# Designing a minibinder against phage N-6-adenine-methyltransferase

The target is a phage N-6-adenine-methyltransferase, or possibly one domain of it.

Target sequence: MTHSPNPTQSTPVSAKKAGFTHETAKGATDEWYTPRHIFEALAIERFAMDVCSPGAEKTHVPADVHLTIVEDGLTTPWAGTVWMNPPYSDIAPWMRKLADHGDGIALVFARPDTKWFQAALKQATVACFINGRISFIKGSTGKPAGSPGAGSVLLAYGKAAADAVLHSELGICVTPILAS

Starting binder, 93 residues: MSLDLKLPSADDEEEADEAYRELLREIVELFSEEGRQIDELVVTIRDEDGRVAARLGILPPMHGSPDDPESIEILEEIVALLIDFARDRIRRH

This is the structural model for those sequences.
Amino acid sequence: MTHSPNPTQSTPVSAKKAGFTHETAKGATDEWYTPRHIFEALAIERFAMDVCSPGAEKTHVPADVHLTIVEDGLTTPWAGTVWMNPPYSDIAPWMRKLADHGDGIALVFARPDTKWFQAALKQATVACFINGRISFIKGSTGKPAGSPGAGSVLLAYGKAAADAVLHSELGICVTPILAS
Amino acid sequence: MSLDLKLPSADDEEEADEAYRELLREIVELFSEEGRQIDELVVTIRDEDGRVAARLGILPPMHGSPDDPESIEILEEIVALLIDFARDRIRRH
Repeated sequence: MTHSPNPTQSTPVSAKKAGFTHETAKGATDEWYTPRHIFEALAIERFAMDVCSPGAEKTHVPADVHLTIVEDGLTTPWAGTVWMNPPYSDIAPWMRKLADHGDGIALVFARPDTKWFQAALKQATVACFINGRISFIKGSTGKPAGSPGAGSVLLAYGKAAADAVLHSELGICVTPILAS
Repeated sequence: MSLDLKLPSADDEEEADEAYRELLREIVELFSEEGRQIDELVVTIRDEDGRVAARLGILPPMHGSPDDPESIEILEEIVALLIDFARDRIRRH
């Protein structure tokens, strides 16, 4: 299991490059992390699990349990309210597992032209299209990186997650479609 | 508050684009009206037979104005998604 920043954001030079660029780590990380103000706005003191975590020492996610590539969040059972910033290399199974779990928040880039995003949105309790662009935290410096080329969406599943997203005031919220 | 619209049938991309622009304009206008309080705008798109093809609740922007560039960009994405959902549903019928 890997914790990936959104795949449409890789570096300032290639902000519009498709997918997140994963490189073999050689020390200081080239991973980008969700800034603390997102979690402050959600007002969730602690998630039970961060299911796609780069490791507790690297991430700002306030979670009791961190599932890394070693634990493999797709195969490990989830419990409680989870946080998920999924890898884009095979994102659909992650989004299906979150929806089936029914208690959590995913942060993804808006990909309205993809089947995985449309399916994930239809299953969500609430989605928030975040206003502006998130300045992700660069792992090697601990400082904000440049702005990404794509907007971000919080997808909430279950009542507790949905309430947090609704009250965050981070952007424009939608309640998903129940097409007949 | 609700908006209830019929999407023109099938393969006419020009009518679909017009419906998209019309819907976006109306949403922005409703959220921009000074003094109006809208908790949620439920947008329903129906097929030719009146069946619900797509439905989405949209909450007003909590930050800034609905007609500023960031809000418009988001609303454009939301409307495009809603139209795509409706078109996918209609094609199955």

Nothing here is measured in a laboratory: every structure and every effect on binding is a model's prediction.

## 1. R55Q

The binder's R55, on strand 3, pairs its backbone with that of the target's I177. What happens to binding in the R55Q variant?

It likely goes up, and this becomes the best design so far. Glutamine keeps the backbone hydrogen bonding and also rests against I177. A shorter, neutral side chain may sit more comfortably beside this nonpolar neighbor.

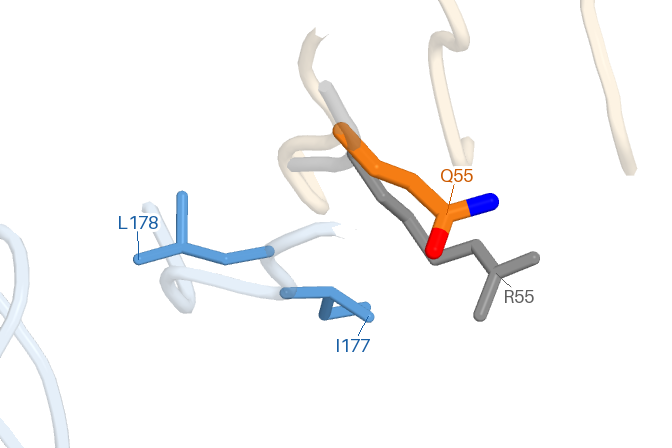
R55Q near the target's I177 and L178, with the old side chain gray, the new one orange and target residues blue. Only one of the repeated predictions is pictured each time, with dashes for its possible hydrogen bonds; a bond that most other predictions lack is treated as absent in the text.

## 2. L81Y

On the binder's helix 2, L81 lies against the target's P112, Q118 and L121. Assume L81Y is introduced. Is binding predicted to drop?

Yes, it is, so leucine stays. Tyrosine keeps those neighbors and reaches the target's F117, but the binder's F85 loses the target's L121, among other changes. The larger, polar-tipped ring may disturb the surrounding fit.

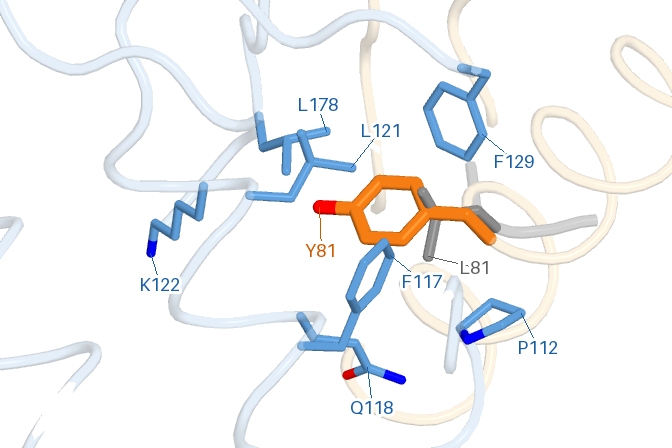
L81Y with the target's P112, F117, Q118 and L121.

## 3. S71F

The binder's S71, on helix 2, only grazes the target's I172. After S71F, does the binder attach better?

No, it is predicted to attach far less well, and serine remains. The ring settles against I172, but the binder's P61 loses its own contact there. Phenylalanine probably crowds a spot that is already occupied.

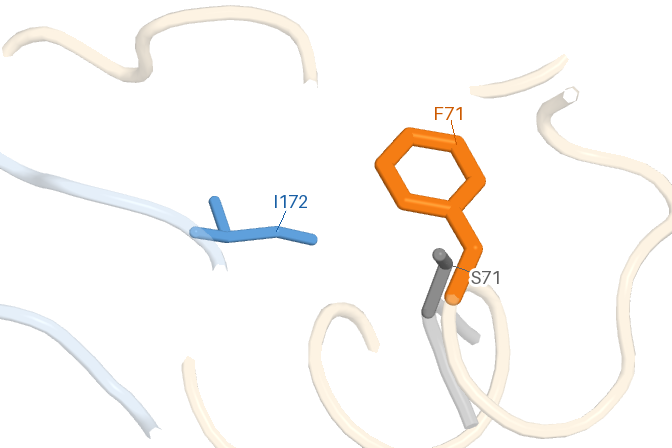
S71F beside the target's I172.

## 4. L59I

The binder's L59, on strand 3, meets the target's C173 through both backbone hydrogen bonding and packing. After L59I, how well does it bind?

Probably better than before, and I59 is carried forward. Its own contacts are unchanged, but the binder's G57, P61 and M62 gain contacts with the target's T175, G171 and E169, respectively. Isoleucine branches close to the backbone and favors strands, so it may steady this whole stretch.

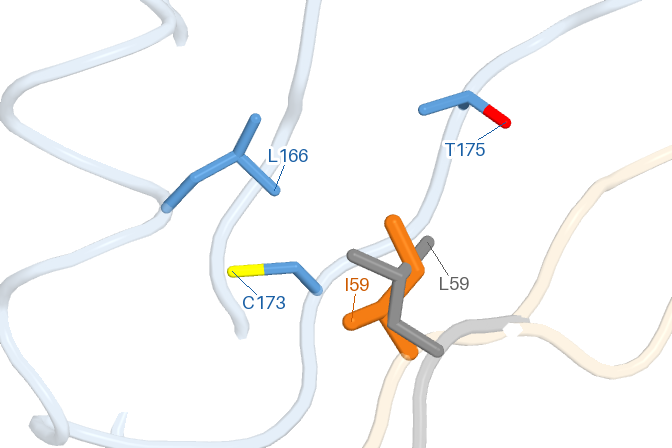
L59I with the target's L166, C173 and T175.

## 5. A54W

The binder's A54, on strand 3, brushes the target's L178. What outcome is expected from A54W, relative to the best design so far?

Binding is likely impaired, so alanine stays. Tryptophan reaches the target's K122, and the contacts alone do not explain the loss. The ring may simply be too bulky here.

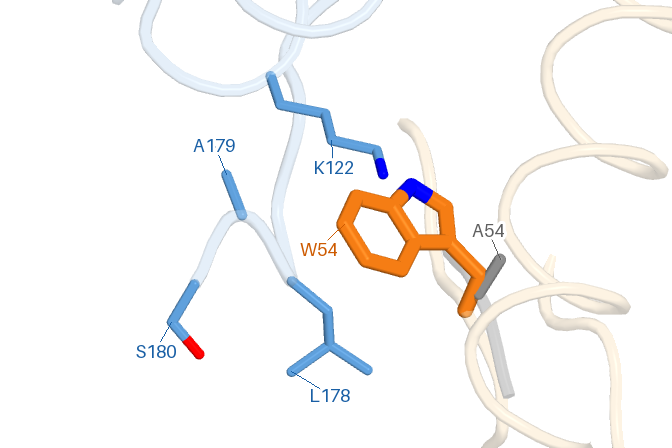
A54W near the target's K122 and L178.

## 6. H63D

The binder's loop residue H63 makes a backbone hydrogen bond to the target's E169. What happens to binding with H63D?

It likely stays put, and histidine is retained. Aspartate has no lasting target contact, and the binder's P61 leaves the target's G171. These contacts at the edge of the interface seem dispensable.

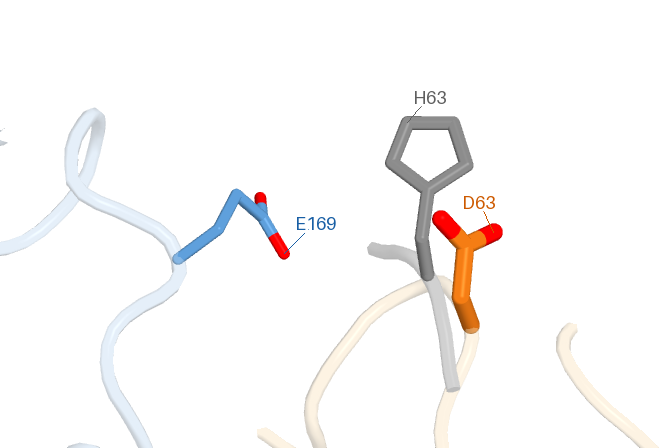
H63D beside the target's E169.

## 7. I78V

On helix 2, the binder's I78 rests on the target's F129 and V174. Suppose we introduce I78V. Is binding predicted to fall?

No, it is predicted to stay level, and isoleucine remains. Valine touches the same residues, which suggests that a slightly smaller nonpolar side chain suffices.

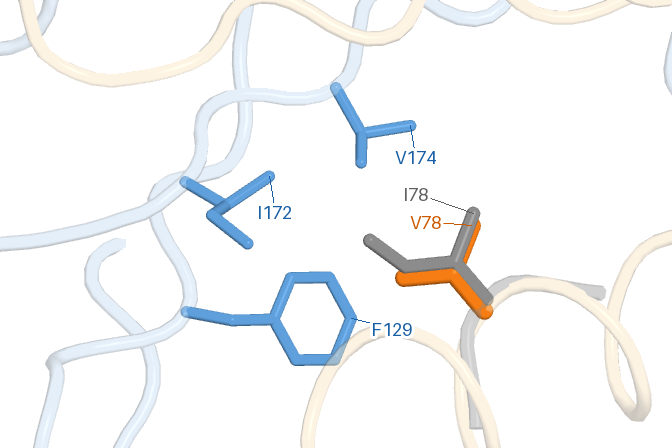
I78V with the target's F129, I172 and V174.

## 8. E77G

The binder's E77, on helix 2, lightly touches the target's A110, P112 and F129. Does E77G make the binder attach better?

No, the model has it attaching about as before, so glutamate stays. Glycine makes no steady contact with the target. The glutamate side chain apparently contributes little, though glycine is generally a poor choice within a helix.

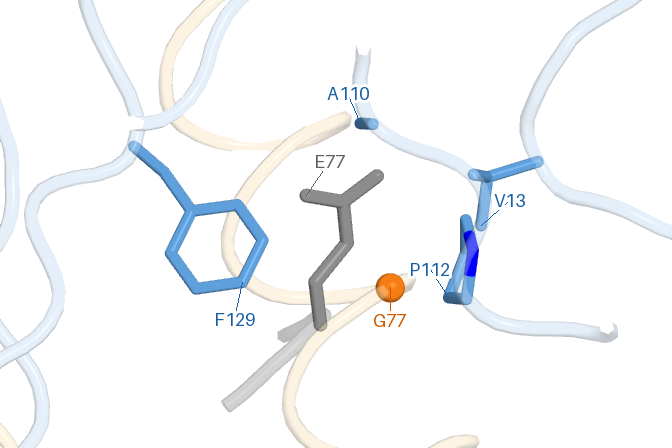
E77G near the target's A110, P112 and F129.

## 9. E70Y

On helix 2, the binder's E70 hydrogen-bonds to the backbone of the target's G132. After E70Y, how well does it bind?

Probably about as well as before, and the substitution is set aside. Tyrosine leans on G132 instead, so packing may compensate for the lost hydrogen bond.

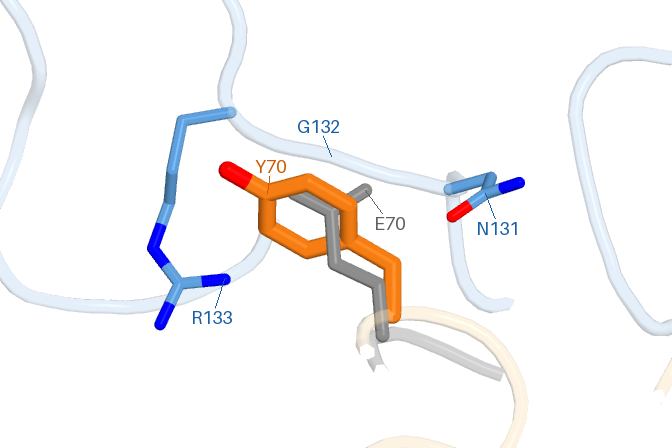
E70Y with the target's N131, G132 and R133.

## 10. L56F

The binder's L56, on strand 3, sits against the target's P176. What should we expect of L56F, compared with the best design so far?

Binding is likely improved, and F56 joins Q55 and I59. The ring spans the target's V174 and P176, while the binder's I78 gains contact with the target's I172. Phenylalanine plausibly fills nonpolar space that leucine leaves open.

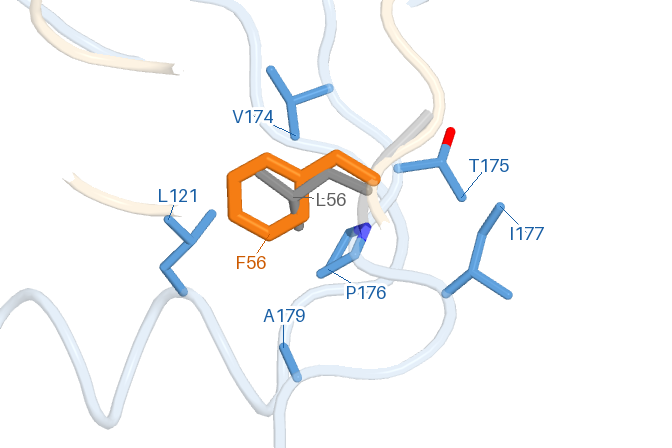
L56F with the target's L121, V174 and P176.

## 11. G64R

The binder's G64 lies in a loop, without a steady target contact. What happens to binding in the G64R variant?

It likely stays where it is, so glycine remains. Arginine hydrogen-bonds to the target's N131, and the binder's P66 meets the target's I172. A bond made by a long, flexible side chain may barely repay the cost of holding it still.

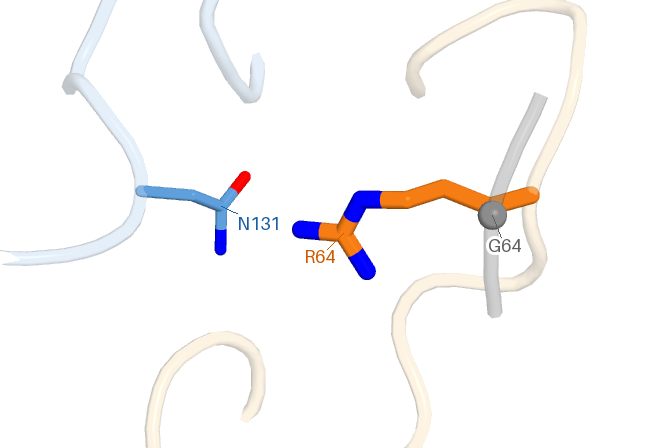
G64R beside the target's N131.

## 12. D68N

In the same binder loop, D68 just skims the target's N131. Assume D68N is introduced. Is binding predicted to drop?

No, it is predicted to hold level, and aspartate stays. Asparagine has no persistent target contact. The binder's S71 loses its hydrogen bond to N131, while its E70 gains packing on the target's G132. Neither this charge nor that bond appears essential.

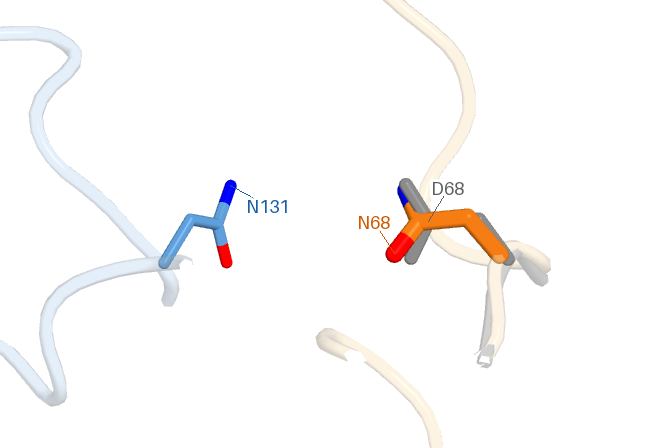
D68N near the target's N131.

## 13. I78N

The binder's I78 now lies against the target's F129, I172 and V174. After I78N, does the binder attach better?

No, it is predicted to attach much less well, and isoleucine is kept. Asparagine hydrogen-bonds to the target's N131 and the backbone of F129 and I130, but leaves V174. The binder shifts, and its Q55 and F56 lose the target's I177 and V174, respectively. Since valine is tolerated here, polarity is a likelier culprit than size.

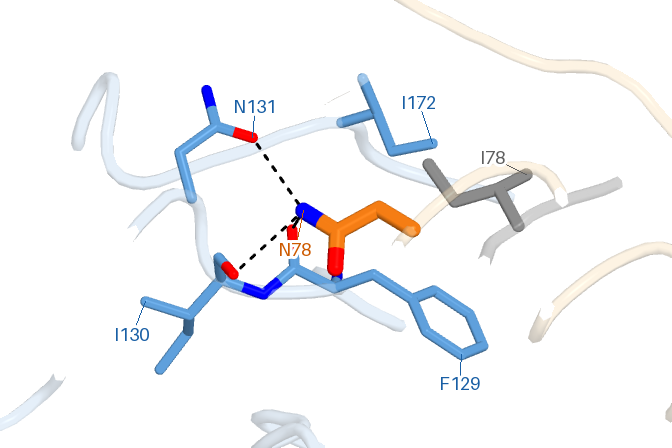
I78N with the target's F129, I130, N131 and I172, the old binder overlaid on the new pose.

## 14. F85H

On helix 2, the binder's F85 nestles among the target's Q118, L121, K122 and A179. After F85H, how well does it bind?

Probably far less well, so phenylalanine stays. Histidine retains only K122. Its smaller, more polar ring seems unable to cover the same surface.

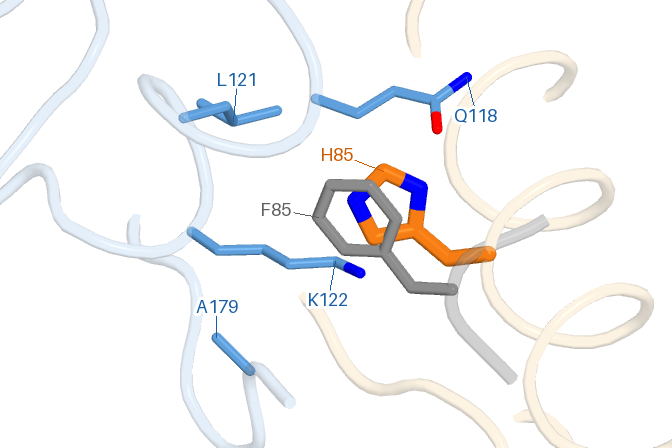
F85H with the target's Q118, L121, K122 and A179.

## 15. I78Q

Return to the binder's I78, against the target's F129, I172 and V174. What is expected of I78Q, relative to the best design so far?

Binding is likely severely impaired, and isoleucine remains. Glutamine touches F129 and V174 and hydrogen-bonds to the I172 backbone, while the binder's M62 and H63 lose their bonds to the target's E169. As with asparagine, new hydrogen bonding probably cannot pay for burying an amide among nonpolar residues.

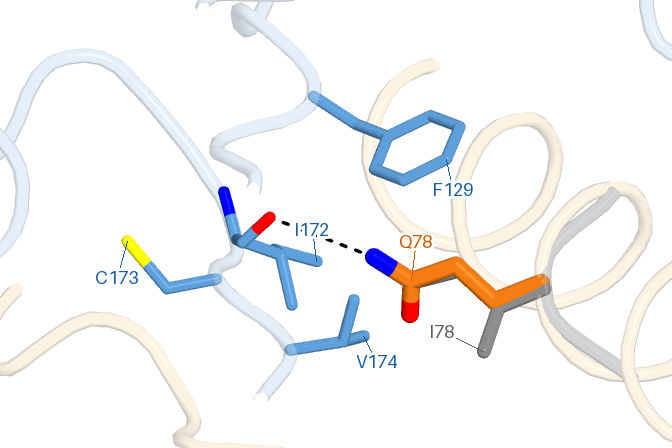
I78Q with the target's F129, I172 and V174.

## 16. L81R

The binder's L81 now contacts the target's P112, F117, Q118, L121 and F129. Suppose L81R is introduced. Is binding predicted to drop?

Yes, and sharply, so leucine is retained. Arginine keeps only F117. Taken with the tyrosine result, this suggests a hydrophobic site that suits a compact side chain and resists larger, polar ones, especially when charged.

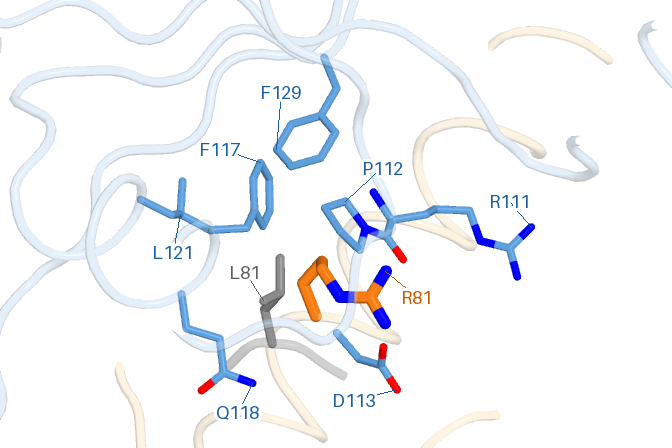
L81R with the target's P112, F117, Q118, L121 and F129.

## 17. F56Y

The binder's F56 covers the target's V174 and P176. What happens to binding in the F56Y variant?

It likely goes down, and phenylalanine stays. Tyrosine touches the same residues, so the contacts offer no explanation. Its hydroxyl may give up water without finding another partner.

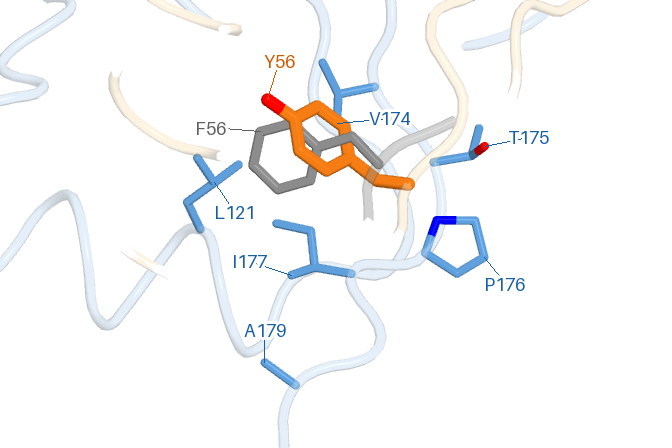
F56Y with the target's L121, V174 and P176.

## What this target wants

The best design overall carries R55Q, L59I and L56F. It is predicted to bind far better than the starting binder, and the model is confident about its interface.

Final sequence: MSLDLKLPSADDEEEADEAYRELLREIVELFSEEGRQIDELVVTIRDEDGRVAAQFGIIPPMHGSPDDPESIEILEEIVALLIDFARDRIRRH

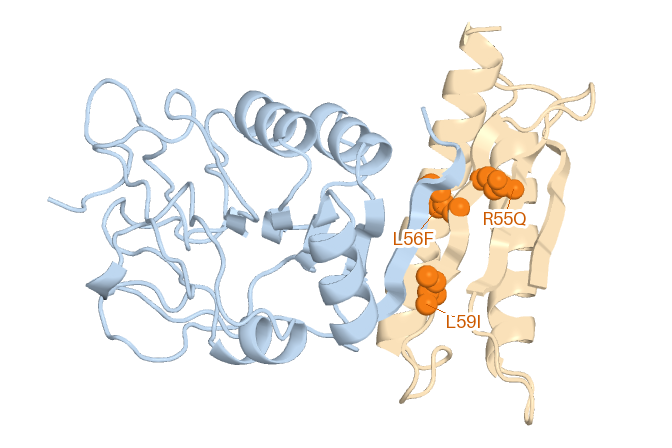
The final complex, with the target pale blue, the binder pale orange and the side chains that differ from the start as orange spheres.

The predictions favor a binder strand that pairs, through Q55, G57 and I59, with the target's backbone from C173 to L178. Along that strand they prefer neutral glutamine to arginine at 55, phenylalanine to leucine or tyrosine at 56, and isoleucine to leucine at 59.

They also favor a nonpolar face on the binder's helix 2. Position 78 wants isoleucine or valine against the target's F129 and V174. Leucine suits 81, against the target's P112, F117 and L121, and phenylalanine suits 85, against its Q118, L121, K122 and A179. The binder's I74 and L75 extend this face over the target's I172, though neither is varied here.

The predictions argue against polar or charged side chains at binder positions 78, 81 and 85, and against bulky rings at 54 and 71. The substitutions tried at 63, 64, 68, 70 and 77 make little predicted difference. On this target, strand pairing and well-fitted hydrophobic packing appear to matter more than extra hydrogen bonds at the rim.